Student: The target is a bacterial MaoC-like domain-containing protein: MTGKTWAYEDFVEGASLDLGVKQVSAAEIIEFASEFDAQPMHLDEEAGKASILGGLSASGWHTCAMFMRMLCDAFLLDSTSQGSPGIEHVKWKKPVLAGDTLSGTLTILAKRRSKSRPQLGLITMRSELFNQRGESVFELENTGMFLARDAAKGLS

The starting minibinder is: MTEPEREFLRRFRRILRVFLRQVRRALSRNGNGSSPNVPALIRFALRVFLRRLRNAIRDFLAAVRR

Structure prediction before any mutation:
């Protein structure tokens, strides 16, 4: 916990954080889908073009995985994260196509200290990803668990 | 100027631009009916800036050691 930039106390309601950028390749789309979501529009360019998605497209679950890595790089690996009990919602708003560049923002909606586990705080966050045309392609809201800095000091 | 120095300057300009934008938004925000604490928002933006600067310096030093 010492040396982490982000513990429970460091989050501020209403603050926003840029999630950086991620370029999406055809190769990674096919690789992910081959293992986890082997539908034709995620594996084959011609099948993708024939689908309502309009091209070789990332699985929705691959978009979630890319989002998680963007979180890790932006702040999560430098935080006291203890995971998340779940996701309030996910919306796959537009296809993510081979060649797209994703960017994102995260907004802190709420924070609350756990009454049953006073060493933990809960941070509710809403995240959104955009493509290179500025279109919103993905929205996710979740609550993360983070250790409080005062937990080690205040347990006695 | 070396390639690591050019990359560092590109990153620094980017993280500074983001910081200044976040400060400007905090100072000019007419919130959603609940007023956020402007000093806390500025402290948050500063924490983001300092972390990104630390990481950019670390990556620069690693690149020049090669």
């Amino acid at each position: 916990m010492t040396g982490k930039t982000w513990a429970y106390e460091d989050f501020v309601e209403g603050a926003s954080l840029d999630l950086g950028v991620k370029q999406v390749s055809a190769a990674e789309i096919i690789e992910f889908a081959s293992e986890f979501d082997a539908q034709p529009m995620h594996l084959d360019e011609e099948a993708g073009k024939a689908s309502i998605l309009g091209g070789l497209s990332a699985s929705g679950w691959h978009t979630c995985a890319m989002f998680m890595r963007m979180l890790c790089d932006a702040f999560l690996l430098d935080s006291t994260s203890q995971g998340s009990p779940g996701i309030e919602h996910v919306k796959w708003k537009k296809p993510v196509l081979a060649g797209d560049t994703l960017s994102g923002t995260l907004t802190i909606l709420a924070k609350r200290r756990s009454k049953s586990r006073p060493q933990l705080g809960l941070i509710t966050m809403r995240s959104e990803l955009f493509n290179q045309r500025g279109e919103s392609v993905f929205e996710l809201e979740n609550t993360g668990m983070f250790l409080a800095r005062d937990a080690a000091k205040g347990l006695s | 100027m070396t390639e690591p120095e050019r990359e560092f300057l590109r990153r620094f300009r980017r993280i500074l631009r983001v910081f200044l934008r976040q400060v400007r938004r905090a100072l000019s925000r007419n919130g959603n009916g609940s007023s956020p604490n402007v000093p806390a928002l500025i402290r948050f933006a500063l924490r983001v800036f300092l972390r990104r600067l630390r990481n950019a310096i670390r990556d620069f030093l690693a690149a020049v050691r090669r």

All structures and binding effects here are computed estimates, untested by experiment.

The first round tries R43D, where binder helix 2 makes no steady target contact. Does the variant bind more tightly?

Tutor: No, far less tightly in the prediction, with no reliable pose. Contacts don't explain it, though an added acid might suit this rather acidic target surface poorly.

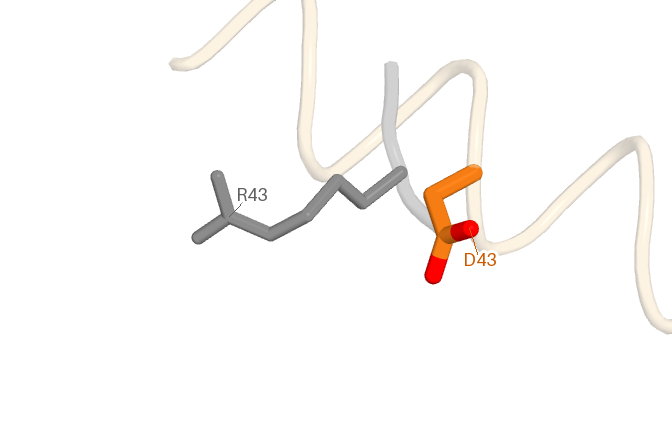
R43D, with no target residue close enough to draw; close-ups show old side chains gray, new ones orange and target residues blue. Only one of the repeated predictions is pictured each time, with dashes for its possible hydrogen bonds; the text counts only contacts that most of the models share.

Student: Next come Q22E and R51Y. Q22, in helix 1, hydrogen-bonds to the target's S16 backbone. R51, in helix 2, touches target T5, bonds to the D73 and A74 backbones and salt-bridges D78. Is binding better or worse?

Tutor: Predicted better, so both enter the baseline. E22 only grazes S16, while Y51 lies against T5, W6 and D78. A ring may suit the surface beside W6, but the mutations share the credit.

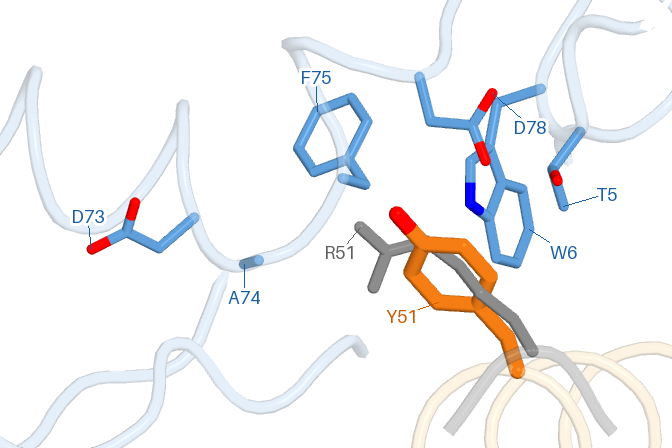
R51Y with target T5, W6, A74 and D78.

Student: What do A40I, F44P, R47K and Y51W do to binding? A40 grazes target V12, and F44 contacts W6, V12, A15, L17 and I108. R47 touches W6, bonds to T5's backbone and salt-bridges D10. Y51 sits as just described.

Tutor: They sharply weaken predicted binding, leaving no dependable pose. Proline is my suspect, since it disrupts helices and removes a well-packed ring, but it isn't isolated.

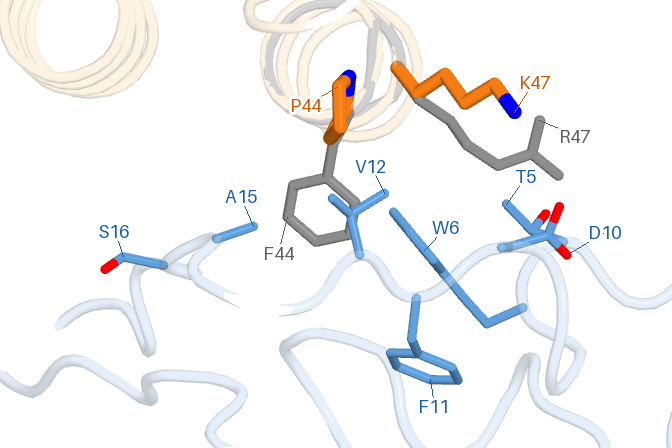
F44P and R47K overlaid on the baseline's pose, with target W6, D10 and V12.

Student: Does E22R, replacing the glutamate that grazes target S16, bind more tightly?

Tutor: No, far less tightly by the model, which cannot place it confidently. So faint a contact explains little; perhaps another positive charge is unwelcome on this arginine-rich helix.

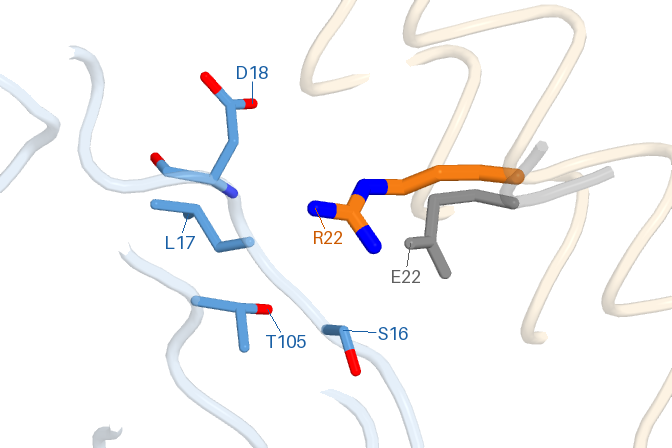
E22R with target S16, L17 and D18.

Student: V48, in helix 2, rests on target W6. Does V48M leave binding better or worse?

Tutor: Better in the prediction, and it joins the baseline. M48 still rests on W6, while binder E22 gains target L17 and the D18 backbone, and binder R14 reaches G20. Some helix 2 contacts lapse. The longer, flexible side chain may let helix 1 settle more favorably.

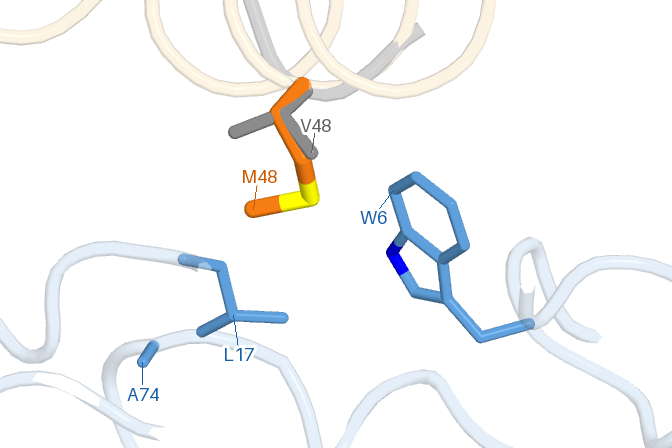
V48M with target W6, L17 and A74.

Student: What about E22R with F44R? E22 now contacts target L17 and D18, and F44 covers W6, V12, A15 and L17.

Tutor: Modelled binding weakens greatly, with no trustworthy pose. A charge probably suits that hydrophobic patch badly, but E22R was already damaging alone.

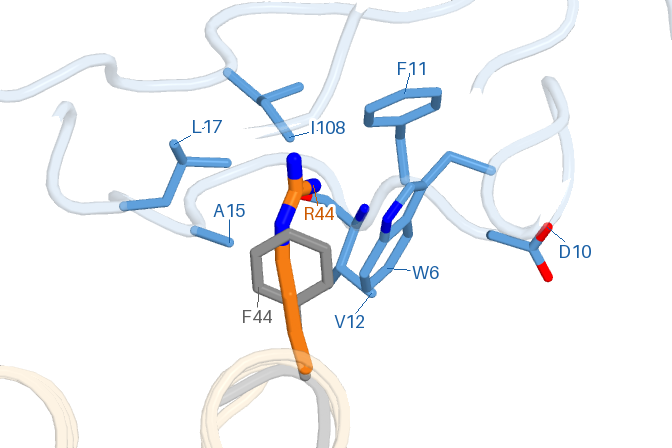
F44R overlaid on the baseline's pose, with target W6, V12, A15 and L17.

Student: With E22 on target L17 and D18, and A40 grazing V12, does E22Q plus A40K bind more tightly?

Tutor: No, much less tightly, as predicted. Q22 bonds to the S16 backbone, K40 only brushes V12, and binder R21 loses its salt bridge to D18. Both mutations make the binder more positive, which may contribute.

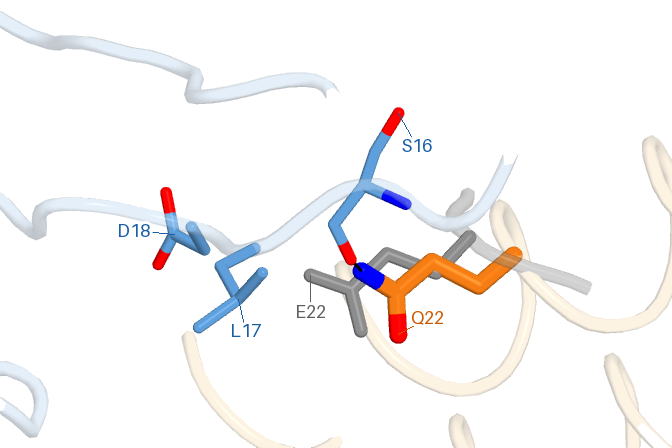
E22Q with target S16, L17 and D18.

Student: Now V18S, V38F, L41H and D59A. Binder V18 touches target D18, L41 touches G14 and A15, and the other two lack steady contacts. Better or worse?

Tutor: Computed binding is better, and all four are carried forward. S18 hydrogen-bonds to D18, H41 keeps A15, and F38 and A59 make no lasting contact. Binder E22 shifts to A15 and bonds to S16's backbone and side chain. A hydroxyl plausibly suits D18 better than valine does, though no mutation is isolated.

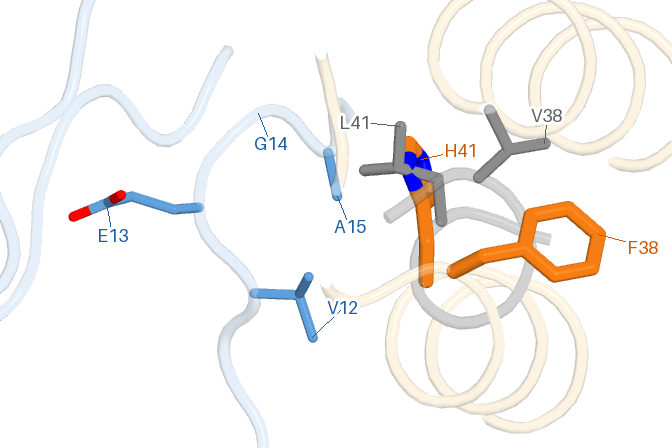
L41H and V38F with target V12, E13, G14 and A15.

Student: What do E22Y and M48V do? E22 holds target A15 and S16, and M48 lies on W6 and L17.

Tutor: They weaken predicted binding greatly. V48 keeps both neighbors, but Y22 merely skims its own, and binder R25 loses its bonds to G14 and S16. Losing this polar network is a likely cause, although the earlier gain from methionine is also undone.

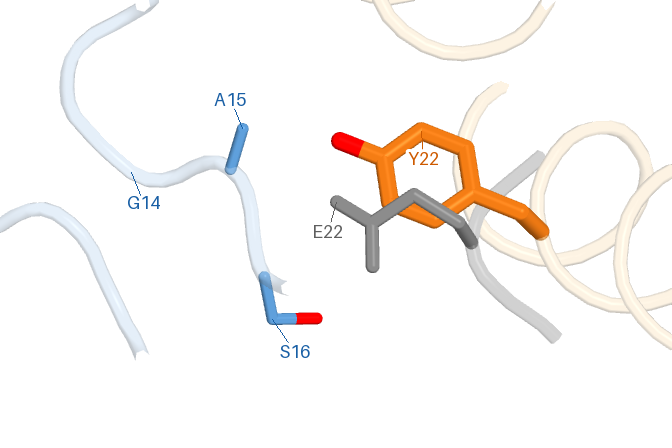
E22Y with target G14, A15 and S16.

Student: Does E22L with R54A bind more tightly? E22 bonds to target S16, and R54 salt-bridges D78.

Tutor: No, far less tightly in the model. L22 touches S16 but cannot hydrogen-bond through its side chain, and A54 loses D78. Either loss could matter.

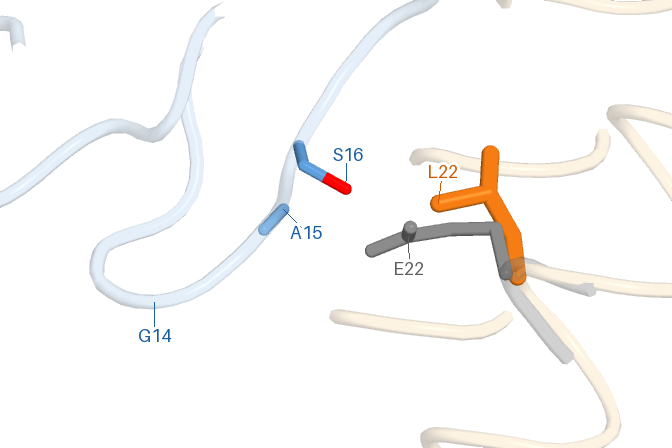
E22L with target G14, A15 and S16.

Student: Next are E22A, H41L, M48V and Y51S. The old residues respectively contact target A15 and S16; A15; W6 and L17; and T5, W6 and D78. Better or worse?

Tutor: Predicted far worse. A22 loses contact, L41 keeps A15, V48 keeps only W6, and S51 scarcely reaches T5 and D78. Three shortened side chains probably leave too little surface engaged.

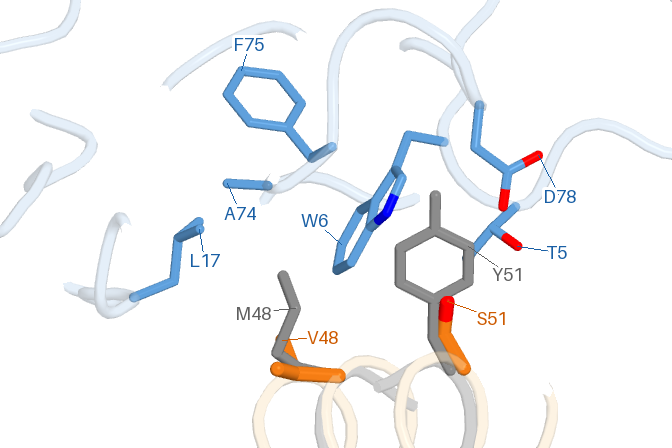
Y51S and M48V with target T5, W6, L17 and D78.

Student: What do R25H and R52M do? R25 bonds to target G14 and S16, and R52 salt-bridges D18.

Tutor: They weaken computed binding. H25 only grazes G14, and M52 touches D18 without pairing charges. Arginine's reach and hydrogen-bond donors seem useful along this strand.

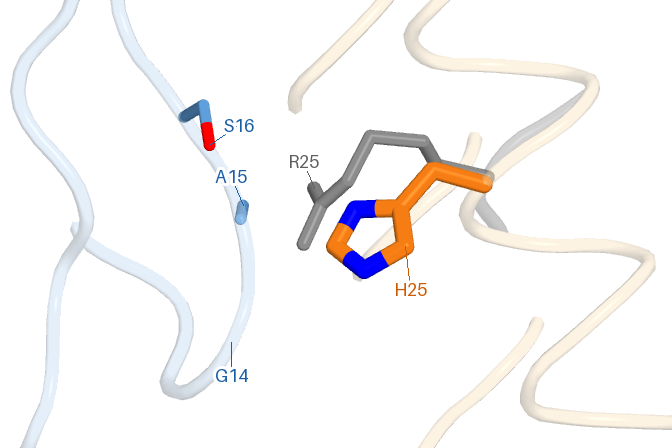
R25H with target G14, A15 and S16.

Student: F44 covers target W6, V12, A15, L17 and I108. Does F44T bind more tightly?

Tutor: No, the prediction is far weaker, without a credible pose. This mutation stands alone, so position 44 matters. Threonine is presumably too small and polar to cover that patch.

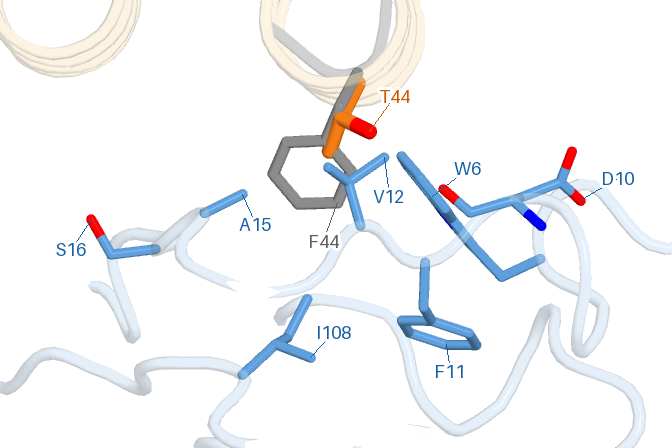
F44T overlaid on the baseline's pose, with target W6, V12, A15 and I108.

Student: Do E22S and H41L leave binding better or worse? E22 bonds to target S16, and H41 touches A15.

Tutor: Worse, by the model. L41 spreads across V12, G14 and A15, but S22 hardly reaches S16. The extra packing apparently cannot offset the lost hydrogen bonds.

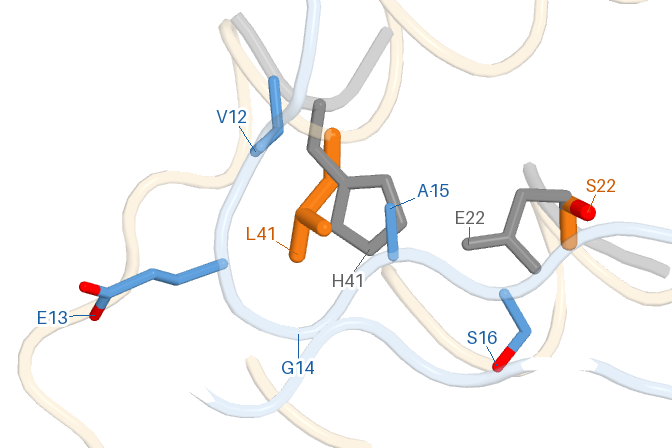
H41L and E22S with target V12, G14, A15 and S16.

Student: What about E22A and R47L? E22 holds target S16, while R47 contacts T5 and W6 and salt-bridges D10, despite the like charge of nearby target R149.

Tutor: Expected binding drops steeply, and the pose becomes uncertain. Polar links vanish from both helices, which may explain it.

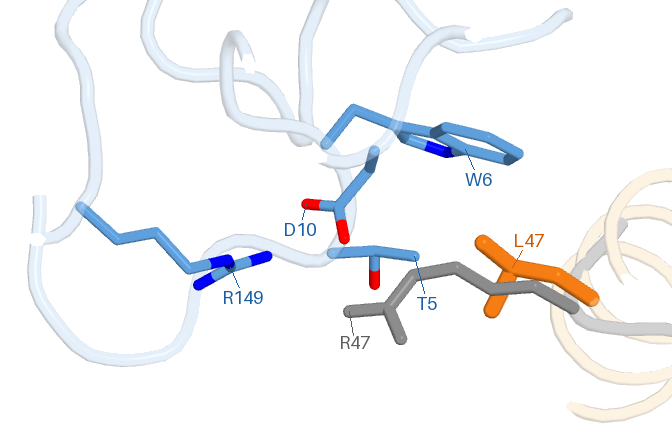
R47L with target T5, W6, D10 and R149.

Student: Do M48T, Y51H, R52N and L61R give tighter binding? M48 touches target W6 and L17, Y51 touches T5, W6 and D78, R52 pairs with D18, and L61 has no steady partner.

Tutor: No, weaker in the prediction. T48 keeps its neighbors, and H51 touches W6 and bonds to A74 and D78. N52 gives up D18 and grazes A74, while R61 stays unengaged. The new bonds may not repay the lost salt bridge and hydrophobic bulk.

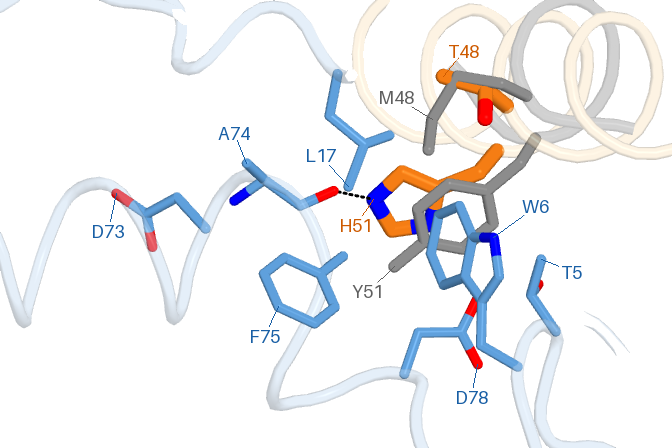
Y51H and M48T with target W6, L17, A74 and D78.

Student: Consider S18I, E22L, R29M and R47H. S18 bonds to target D18, E22 bonds to S16, R29 touches G14, and R47 pairs with D10. Better or worse?

Tutor: Predicted far worse, with no convincing pose. Several polar links are probably lost together, so no single mutation takes the blame.

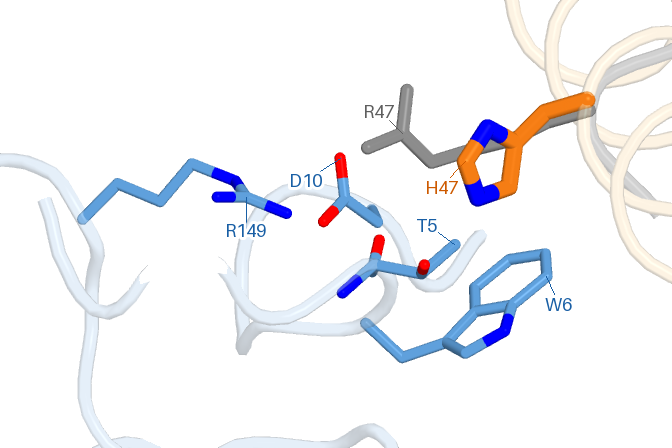
R47H overlaid on the baseline's pose, with target T5, W6, D10 and R149.

Student: Which design comes out best, and what does this target want?

Tutor: The one carrying V18S, Q22E, V38F, L41H, V48M, R51Y and D59A, with a confident modelled interface and far better predicted binding than the start: MTEPEREFLRRFRRILRSFLREVRRALSRNGNGSSPNFPAHIRFALRMFLYRLRNAIRAFLAAVRR

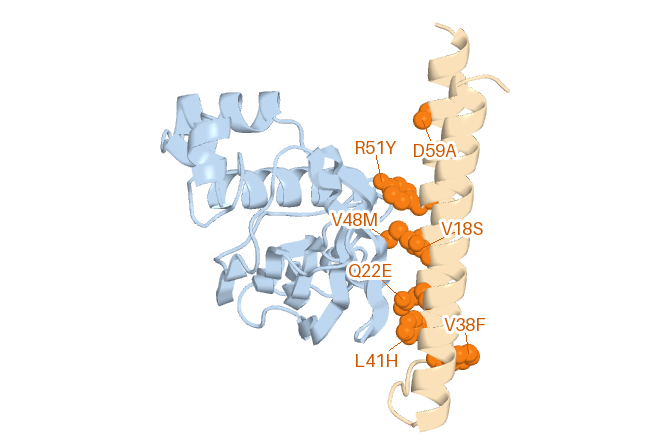
The final complex, target pale blue and binder pale orange, with side chains changed from the start as orange spheres.

On helix 2, the predictions favor a large hydrophobic ring at 44, methionine at 48 and tyrosine at 51, together covering the patch around target W6. Binder R47, R52 and R54 flank it, pairing with target D10, D18 and D78.

On helix 1, they favor polar partners for the target's G14 to D18 strand: glutamate at 22, arginine at 14 and 25, and serine at 18. Every variant replacing E22 fares worse, though usually alongside other mutations.

The clearest things to avoid are a small polar residue at 44, arginine at 22 and aspartate at 43, each sharply lowering predicted binding by itself. Evidence against removing the flanking arginines is weaker, since it comes only from combined mutations.